Student: Which surface of the target does this minibinder cover?

Tutor: The target is a restriction endonuclease from Erysipelothrix. Two helices of the 64-residue binder lie across a patch of its helices and loops, where hydrophobic and charged side chains mix.

Student: Here is the target: MSFISSLFKTRTPKHILEVRNQKEFINYFLELLPLLGYDSIQVPESKYAHGVNVVAKKDGMRCAFKIVFNPREVGTEPISELAAALVFHKAKIGIVVTNGAFTEKAEQYSNIKRINLWDVYHLDKLETRLNL

And the starting binder: ETKKEVLYRYYRYRLLKAAEELRNSPNPDPEELEFLKELFRAWRKELEKVSGEKFSDEDIEKFF

Computed backbone of the complex, before any changes:
């Protein structure tokens, strides 16, 4: 197996630092959610997803997650897309998750749209709290 | 550890890993190679932004 072709092999990273692409990020996050106390974890089928990657419940609250692997800062577009998708998934809470950072405009926009943002700093803190 | 410090540590790690992957690829698929080059360039740009420093290819190779 060539070094480059290994980048596309499916694996489940244990740490955000090890995530190399979108598929690995989703697999990483699916393993993280139970440790954070989420249950009823589901990956919507593509035709029903409306841009939502994962739906789960915590404390009786239905949450929709949009997971965005990006080597650059993430802007407002995923936040707008997730906000529009919440009603379709009957979700009370929306969270956009990224491996790096959000732009300043994205942070401001998320407050307006009441969408939570989890960047690499947030994920790093979660990993520390979970002793990972 | 501050957010800026976490971002620096994260981008530095990803950049060095991308550089290593680029060096150790004897027969890359062209699309996979271009994807990796795009990641390398993006990680460097973000590291430069958070640090306020510029990093040449030589600087990056020096840290292997």
């Amino acid at each position: 197996m060539s070094f480059i072709s290994s980048l596309f092999k499916t694996r489940t990273p244990k740490h955000i630092l090890e995530v190399r692409n979108q598929k690995e990020f989703i697999n990483y996050f699916l393993e993280l959610l139970p440790l954070l106390g989420y249950d009823s974890i589901q990956v919507p089928e593509s035709k029903y997803a409306h841009g939502v990657n994962v739906v789960a419940k915590k404390d009786g609250m239905r949450c929709a997650f949009k997971i965005v692997f990006n080597p650059r800062e993430v802007g407002t577009e995923p936040i707008s897309e997730l906000a529009a998708a919440l009603v379709f998934h009957k979700a009370k809470i929306g969270i956009v998750v990224t491996n790096g950072a959000f732009t300043e405009k994205a942070e401001q926009y998320s407050n307006i749209k009441r969408i939570n943002l989890w960047d690499v700093y947030h994920l790093d803190k979660l990993e520390t709290r979970l002793n990972l | 550890e501050t957010k800026k410090e976490v971002l620096y540590r994260y981008y530095r790690y990803r950049l060095l890993k991308a550089a290593e992957e680029l060096r150790n690829s004897p027969n890359p698929d062209p699309e996979e190679l271009e994807f990796l080059k795009e990641l390398f360039r993006a990680w460097r740009k973000e590291l430069e932004k958070v640090s306020g420093e510029k990093f040449s290819d030589e600087d990056i190779e020096k840290f292997f």

Tutor: Every complex we discuss is modeled, so the binding outcomes are predictions, not measurements.

Student: What does R9E/Y13R/R14F do to the binder?

Tutor: R9 forms a salt bridge with target D124, while Y13 rests on target L17 and R14 hydrogen-bonds to its backbone. The design is predicted to be strongly deleterious, with no reliable binding pose. Glutamate may repel target D124, and phenylalanine's side chain cannot donate that hydrogen bond.

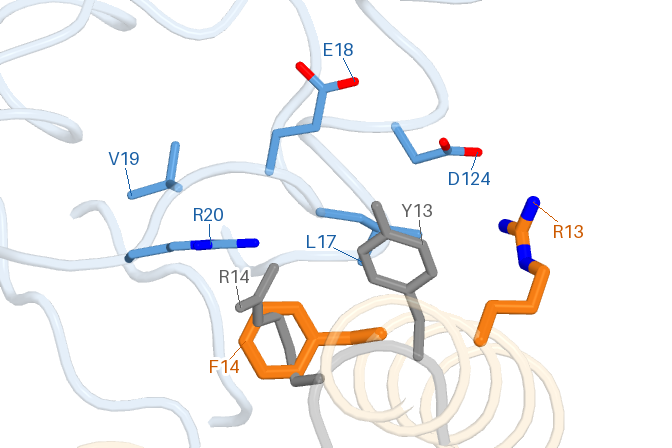
R14F and Y13R, with old side chains gray and new ones orange, near target L17, E18, V19, R20 and D124 in blue. Throughout, dashed lines are the polar contacts of just the one model drawn; the description keeps to bonds found in a majority of the models.

Student: And E1W/K45E/E46K?

Tutor: E1 lies near target D124. K45 and E46 both touch target R72, E46 through a salt bridge. This is also predicted to be strongly deleterious. No convincing complex forms, perhaps because lysine at 46 turns attraction into repulsion.

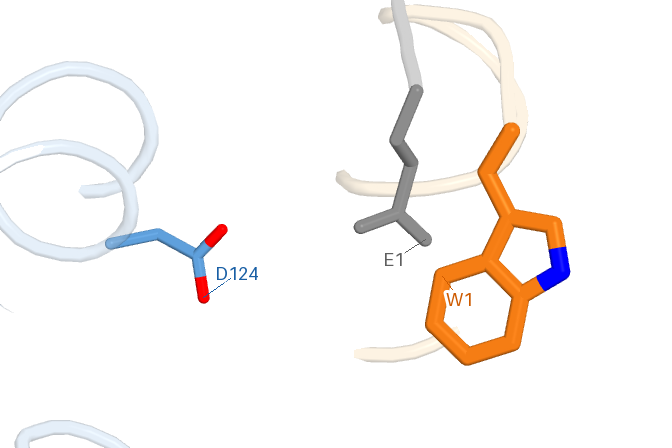
E1W beside target D124, overlaid on the earlier pose.

Student: What about A42W/E46Y?

Tutor: A42 sits against target P71 and R72, and E46 pairs with that arginine. The prediction is strongly deleterious, with the binder's placement unresolved. Two large rings may crowd this loop.

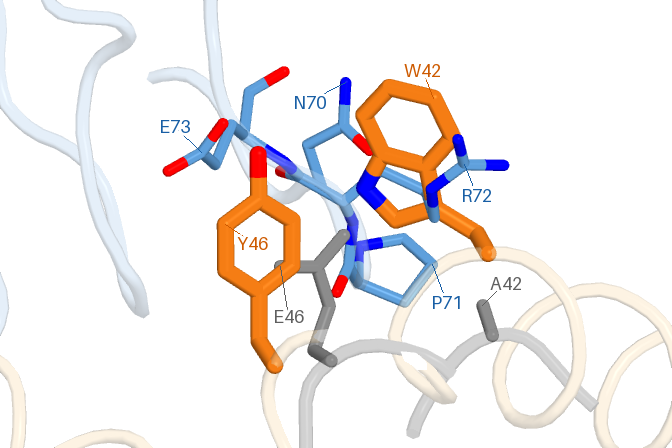
A42W/E46Y on the earlier pose, with target N70, P71, R72 and E73.

Student: How does R41D/A42G/K45E fare?

Tutor: R41 has no steady partner, A42 touches that loop, and K45 puts positive charge beside target R72. The design is predicted to be beneficial and becomes the current lead. E45 now bridges to target R72 in place of E46, while D41 and G42 graze it. E46 and Y11 gain hydrogen bonds to the target backbone at E73 and A101, respectively. Better charge matching probably helps, though no change is isolated.

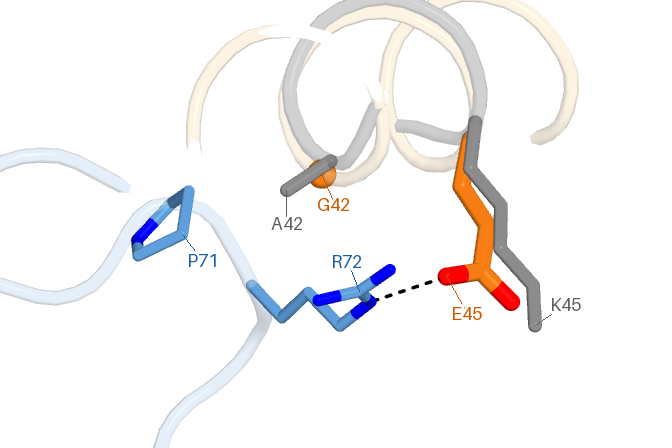
A42G and K45E beside target P71 and R72.

Student: What if that lead takes E1D/K3R/Y13V?

Tutor: E1 neighbors target D124, K3 pairs with target E107 and D119, and Y13 covers target L17. Together the changes are predicted to be deleterious. R3 keeps both salt bridges and V13 still meets the leucine, so the contacts offer little explanation.

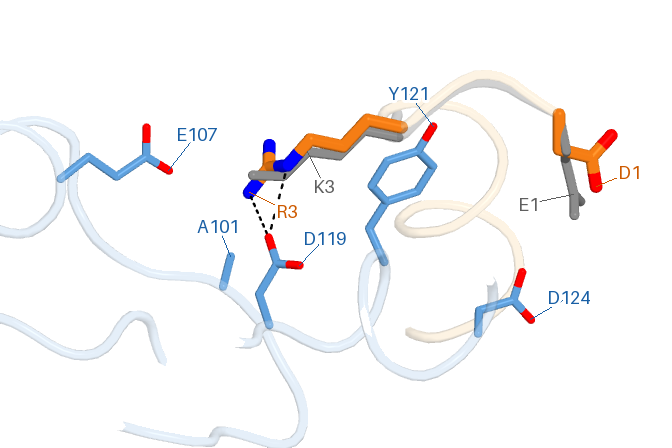
K3R and E1D with target A101, E107, D119, Y121 and D124.

Student: And T2M/L7K/E46H?

Tutor: T2 brushes target Y121, L7 skims target G100, A101 and V120, and E46 contacts target R72 and E73. The result is predicted to be strongly deleterious. Without a dependable pose, the cause is unclear.

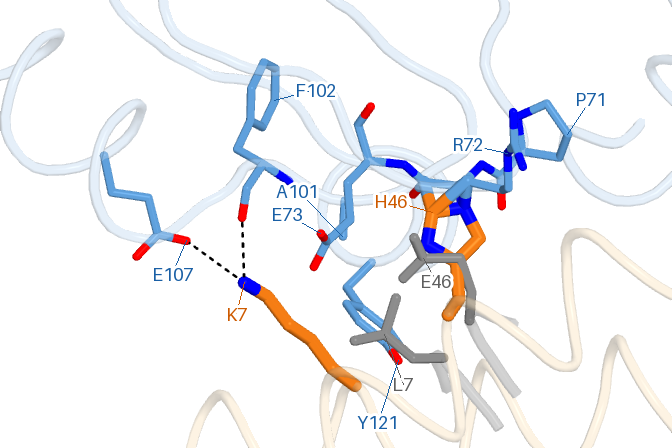
E46H and L7K with target P71, R72, E73, A101, F102, E107 and Y121.

Student: What happens with K3P/E21K/E46P?

Tutor: K3 holds its two salt bridges, E21 grazes target R20, and E46 lies against target R72. This is predicted to be strongly deleterious, leaving no credible complex. Both prolines fall in helices, which they may distort.

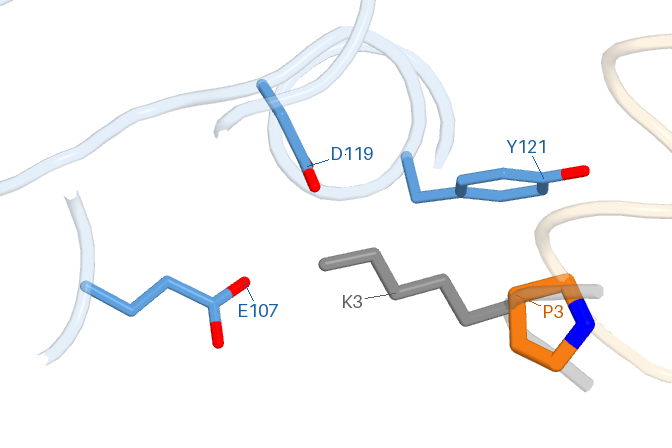
K3P near target E107, D119 and Y121.

Student: How about V6I/E45R?

Tutor: V6 nestles among target V120, Y121 and D124, and E45 pairs with target R72. The pair is predicted to be strongly deleterious, and the pose becomes uncertain. Arginine facing arginine plausibly repels, though the bulkier isoleucine could contribute.

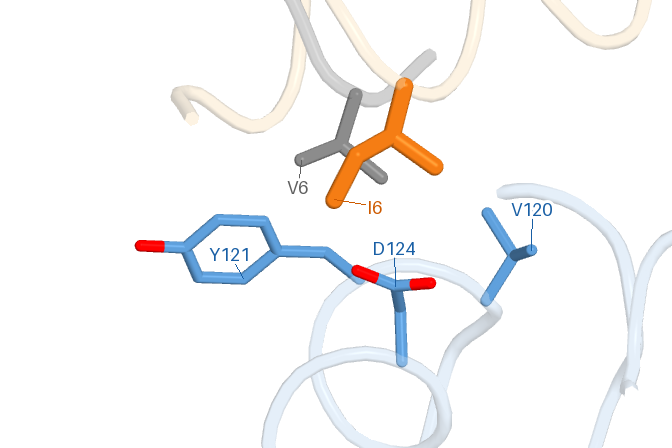
V6I among target V120, Y121 and D124.

Student: And R9Y/L33I?

Tutor: R9 bridges to target D124, while L33 only just reaches target I4. Again the prediction is strongly deleterious, without a trustworthy pose. Losing the salt bridge seems the likelier cause.

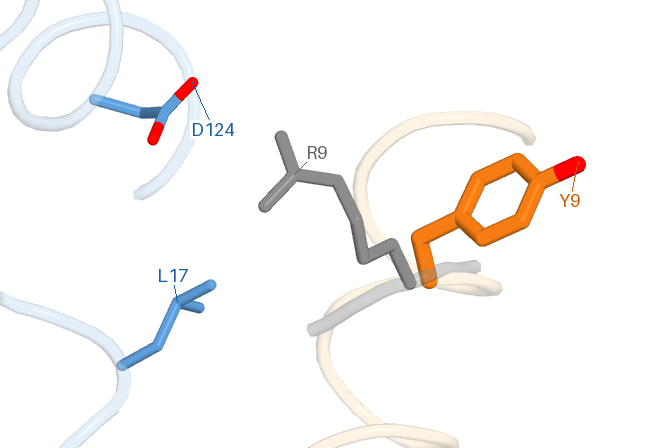
R9Y near target L17 and D124.

Student: What does W43F/E46M do?

Tutor: W43 spans target F69, N70 and P71. E46 bonds to the backbone of target E73 but sits near its negative charge. This design is predicted to be beneficial and becomes the current lead. F43 rests on target P71, M46 lies along target R72 and E73, and K49 gains packing against that glutamate. A flexible, uncharged methionine may relieve repulsion, although the smaller ring could also help.

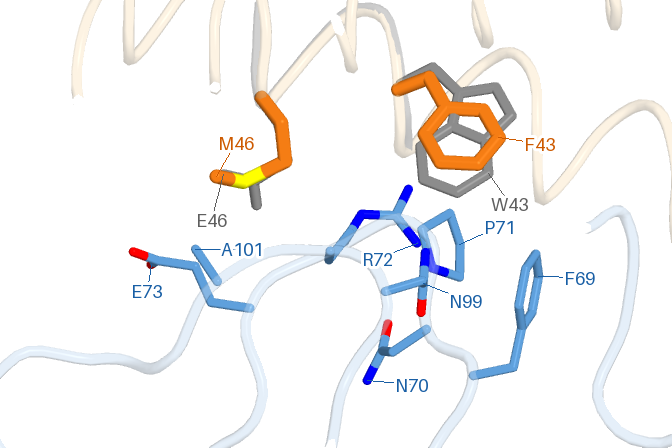
W43F/E46M with target F69, N70, P71, R72, E73, N99 and A101.

Student: From there, what about E1D/E45S?

Tutor: E1 is near target D124, and E45 bridges to target R72. The effect is predicted to be neutral, so the current lead stays. D1 brushes target Y121, and S45 hydrogen-bonds to the arginine, which may stand in for the salt bridge.

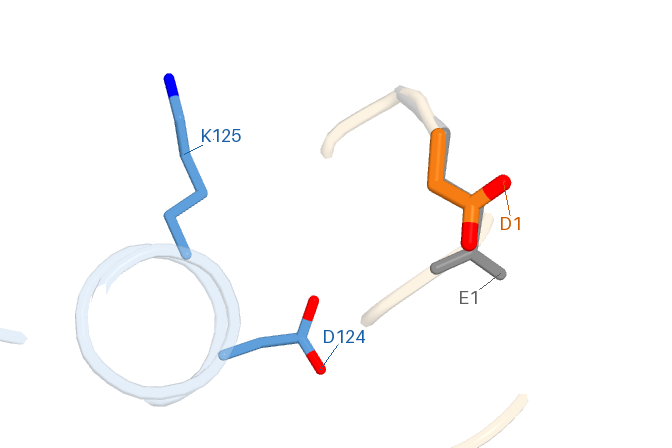
E1D beside target D124 and K125.

Student: And K3F/Y11F?

Tutor: K3 pairs with target E107 and D119. Y11 lies on target G100 and bonds to the backbone of target A101. The design is predicted to be strongly deleterious, with no settled pose. Phenylalanine offers neither the charge nor the hydroxyl, so either loss could matter.

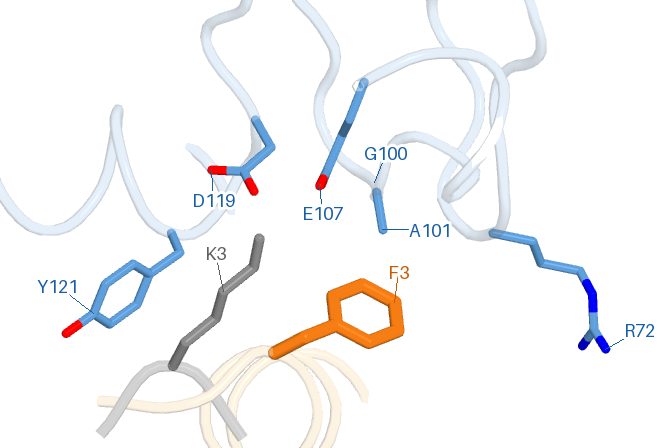
K3F with target R72, G100, A101, E107, D119 and Y121.

Student: How does R14K/K17E/E38N compare?

Tutor: R14 bonds to the backbone of target L17, binder K17 has no stable contact, and E38 skims target P71 and R72. These changes are predicted to be neutral and are not kept. K14 bonds to the backbone of target L17 and V19, E17 grazes target L17 and R20, and N38 bonds to target R72. Lysine apparently serves as a substitute donor.

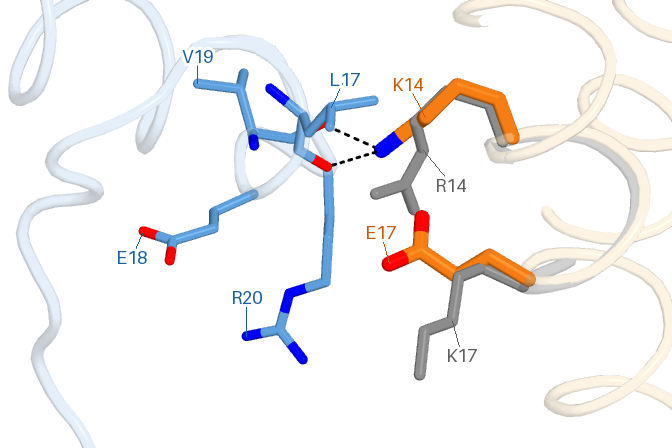
R14K and K17E near target L17, E18, V19 and R20.

Student: What about R14I/F43N?

Tutor: R14 makes that backbone bond, and F43 covers target P71. This is predicted to be strongly deleterious. Both new residues make only glancing contact, Y11 loses its hydrogen bond, and F35 leaves target N21. Weakening contacts on both helices probably loosens the wider interface.

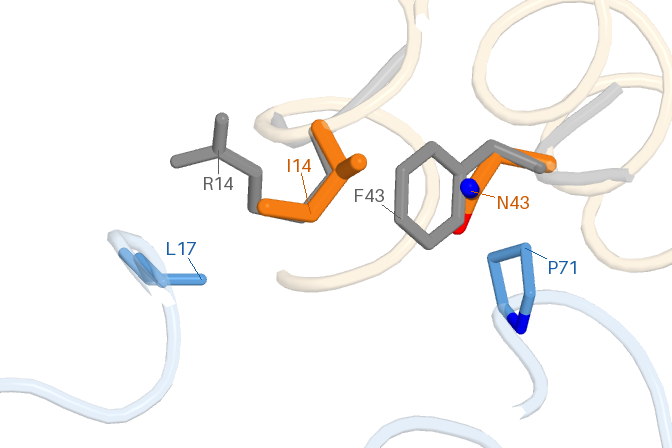
R14I/F43N with target L17 and P71, the old binder overlaid on the new pose.

Student: And L7K/L39N/E48S?

Tutor: L7 lightly touches target G100, A101 and V120, L39 rests on target F69 and P71, and E48 has no steady partner. The design is predicted to be neutral, leaving the current lead in place. K7 bridges to target D119 and leans on target V120, perhaps offsetting the lighter contact of N39. So L7K alone is unlikely to explain the earlier T2M/L7K/E46H result.

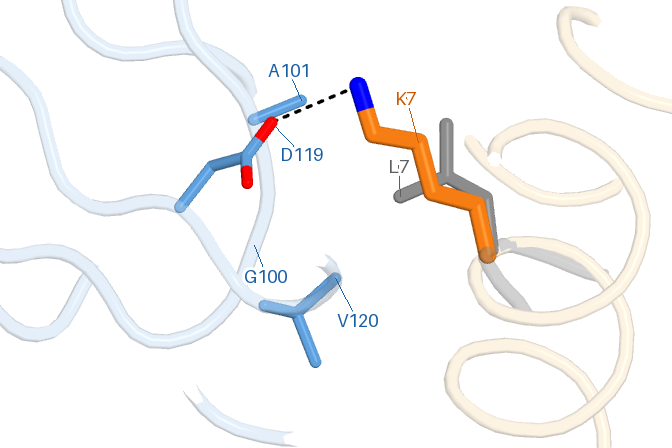
L7K near target G100, A101, D119 and V120.

Student: What comes of L7H/R9N/M46E?

Tutor: L7 makes those light contacts, R9 pairs with target D124, and M46 lines target R72 and E73. The combination is predicted to be strongly deleterious, and no reliable pose emerges. Removing R9's charge and returning an acid beside target E73 may both cost something.

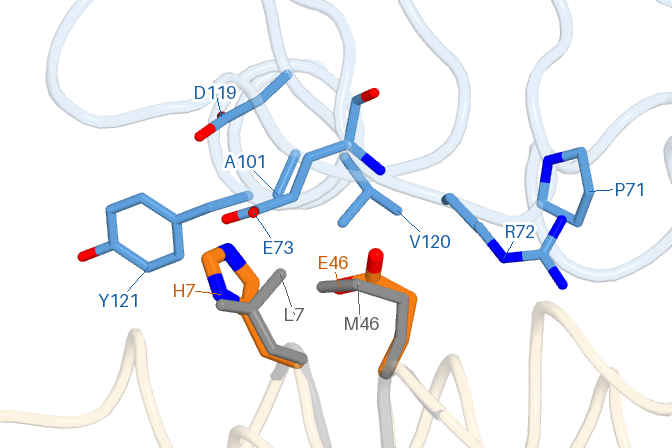
L7H and M46E on the earlier pose, with target P71, R72, E73, A101, D119, V120 and Y121.

Student: And K3F/E32H/L36V?

Tutor: K3 has its two salt bridges and touches target Y121, while E32 and L36 have no lasting contacts in the current lead. This is predicted to be neutral and is not kept. F3 loses the bridges but still meets target Y121. That suggests Y11F was the costlier part of K3F/Y11F, although it never appears alone.

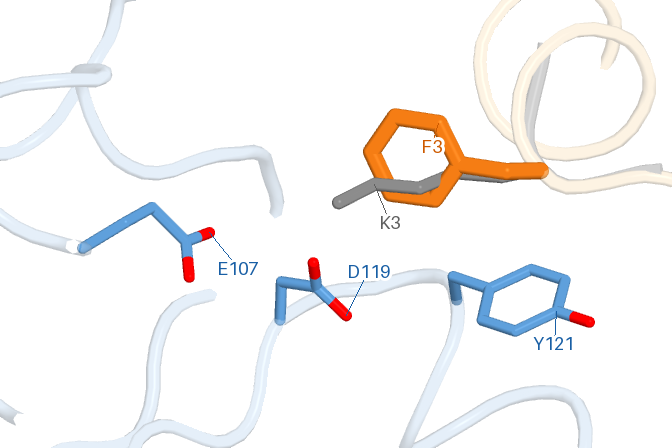
K3F beside target E107, D119 and Y121.

Student: Which design is best overall?

Tutor: The current lead, carrying R41D/A42G/W43F/K45E/E46M. Against the start, these changes are predicted to be strongly beneficial, and the interface is modeled with confidence. Its sequence is: ETKKEVLYRYYRYRLLKAAEELRNSPNPDPEELEFLKELFDGFREMLEKVSGEKFSDEDIEKFF

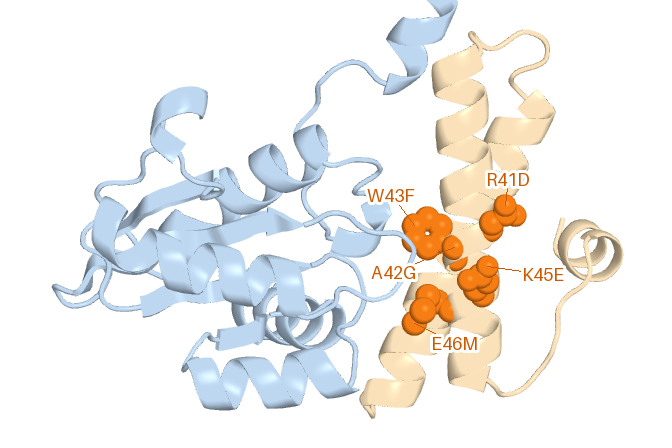
The final complex, with the target pale blue, the binder pale orange and side chains that differ from the start as orange spheres.

Student: So what does this target want from a binder?

Tutor: On the first helix, the predictions favor a positive residue at 9 for target D124, tyrosine at 11 for the backbone of target A101, and a hydrogen-bond donor at 14 for the backbone of target L17. V6 and Y13 supply packing. Y10 contacts target L17, N99 and V120, but is never varied. Positions 3 and 7 look more tolerant.

On the second helix, they favor an aromatic ring at 43 over target P71, an acid or small polar residue at 45 for target R72, and methionine at 46, with K49 pairing with target E73. They argue against like charges facing target R72 or D124, prolines in the helices, and bulky rings at 42 and 46 together. Because the changes come in groups, each preference remains an inference.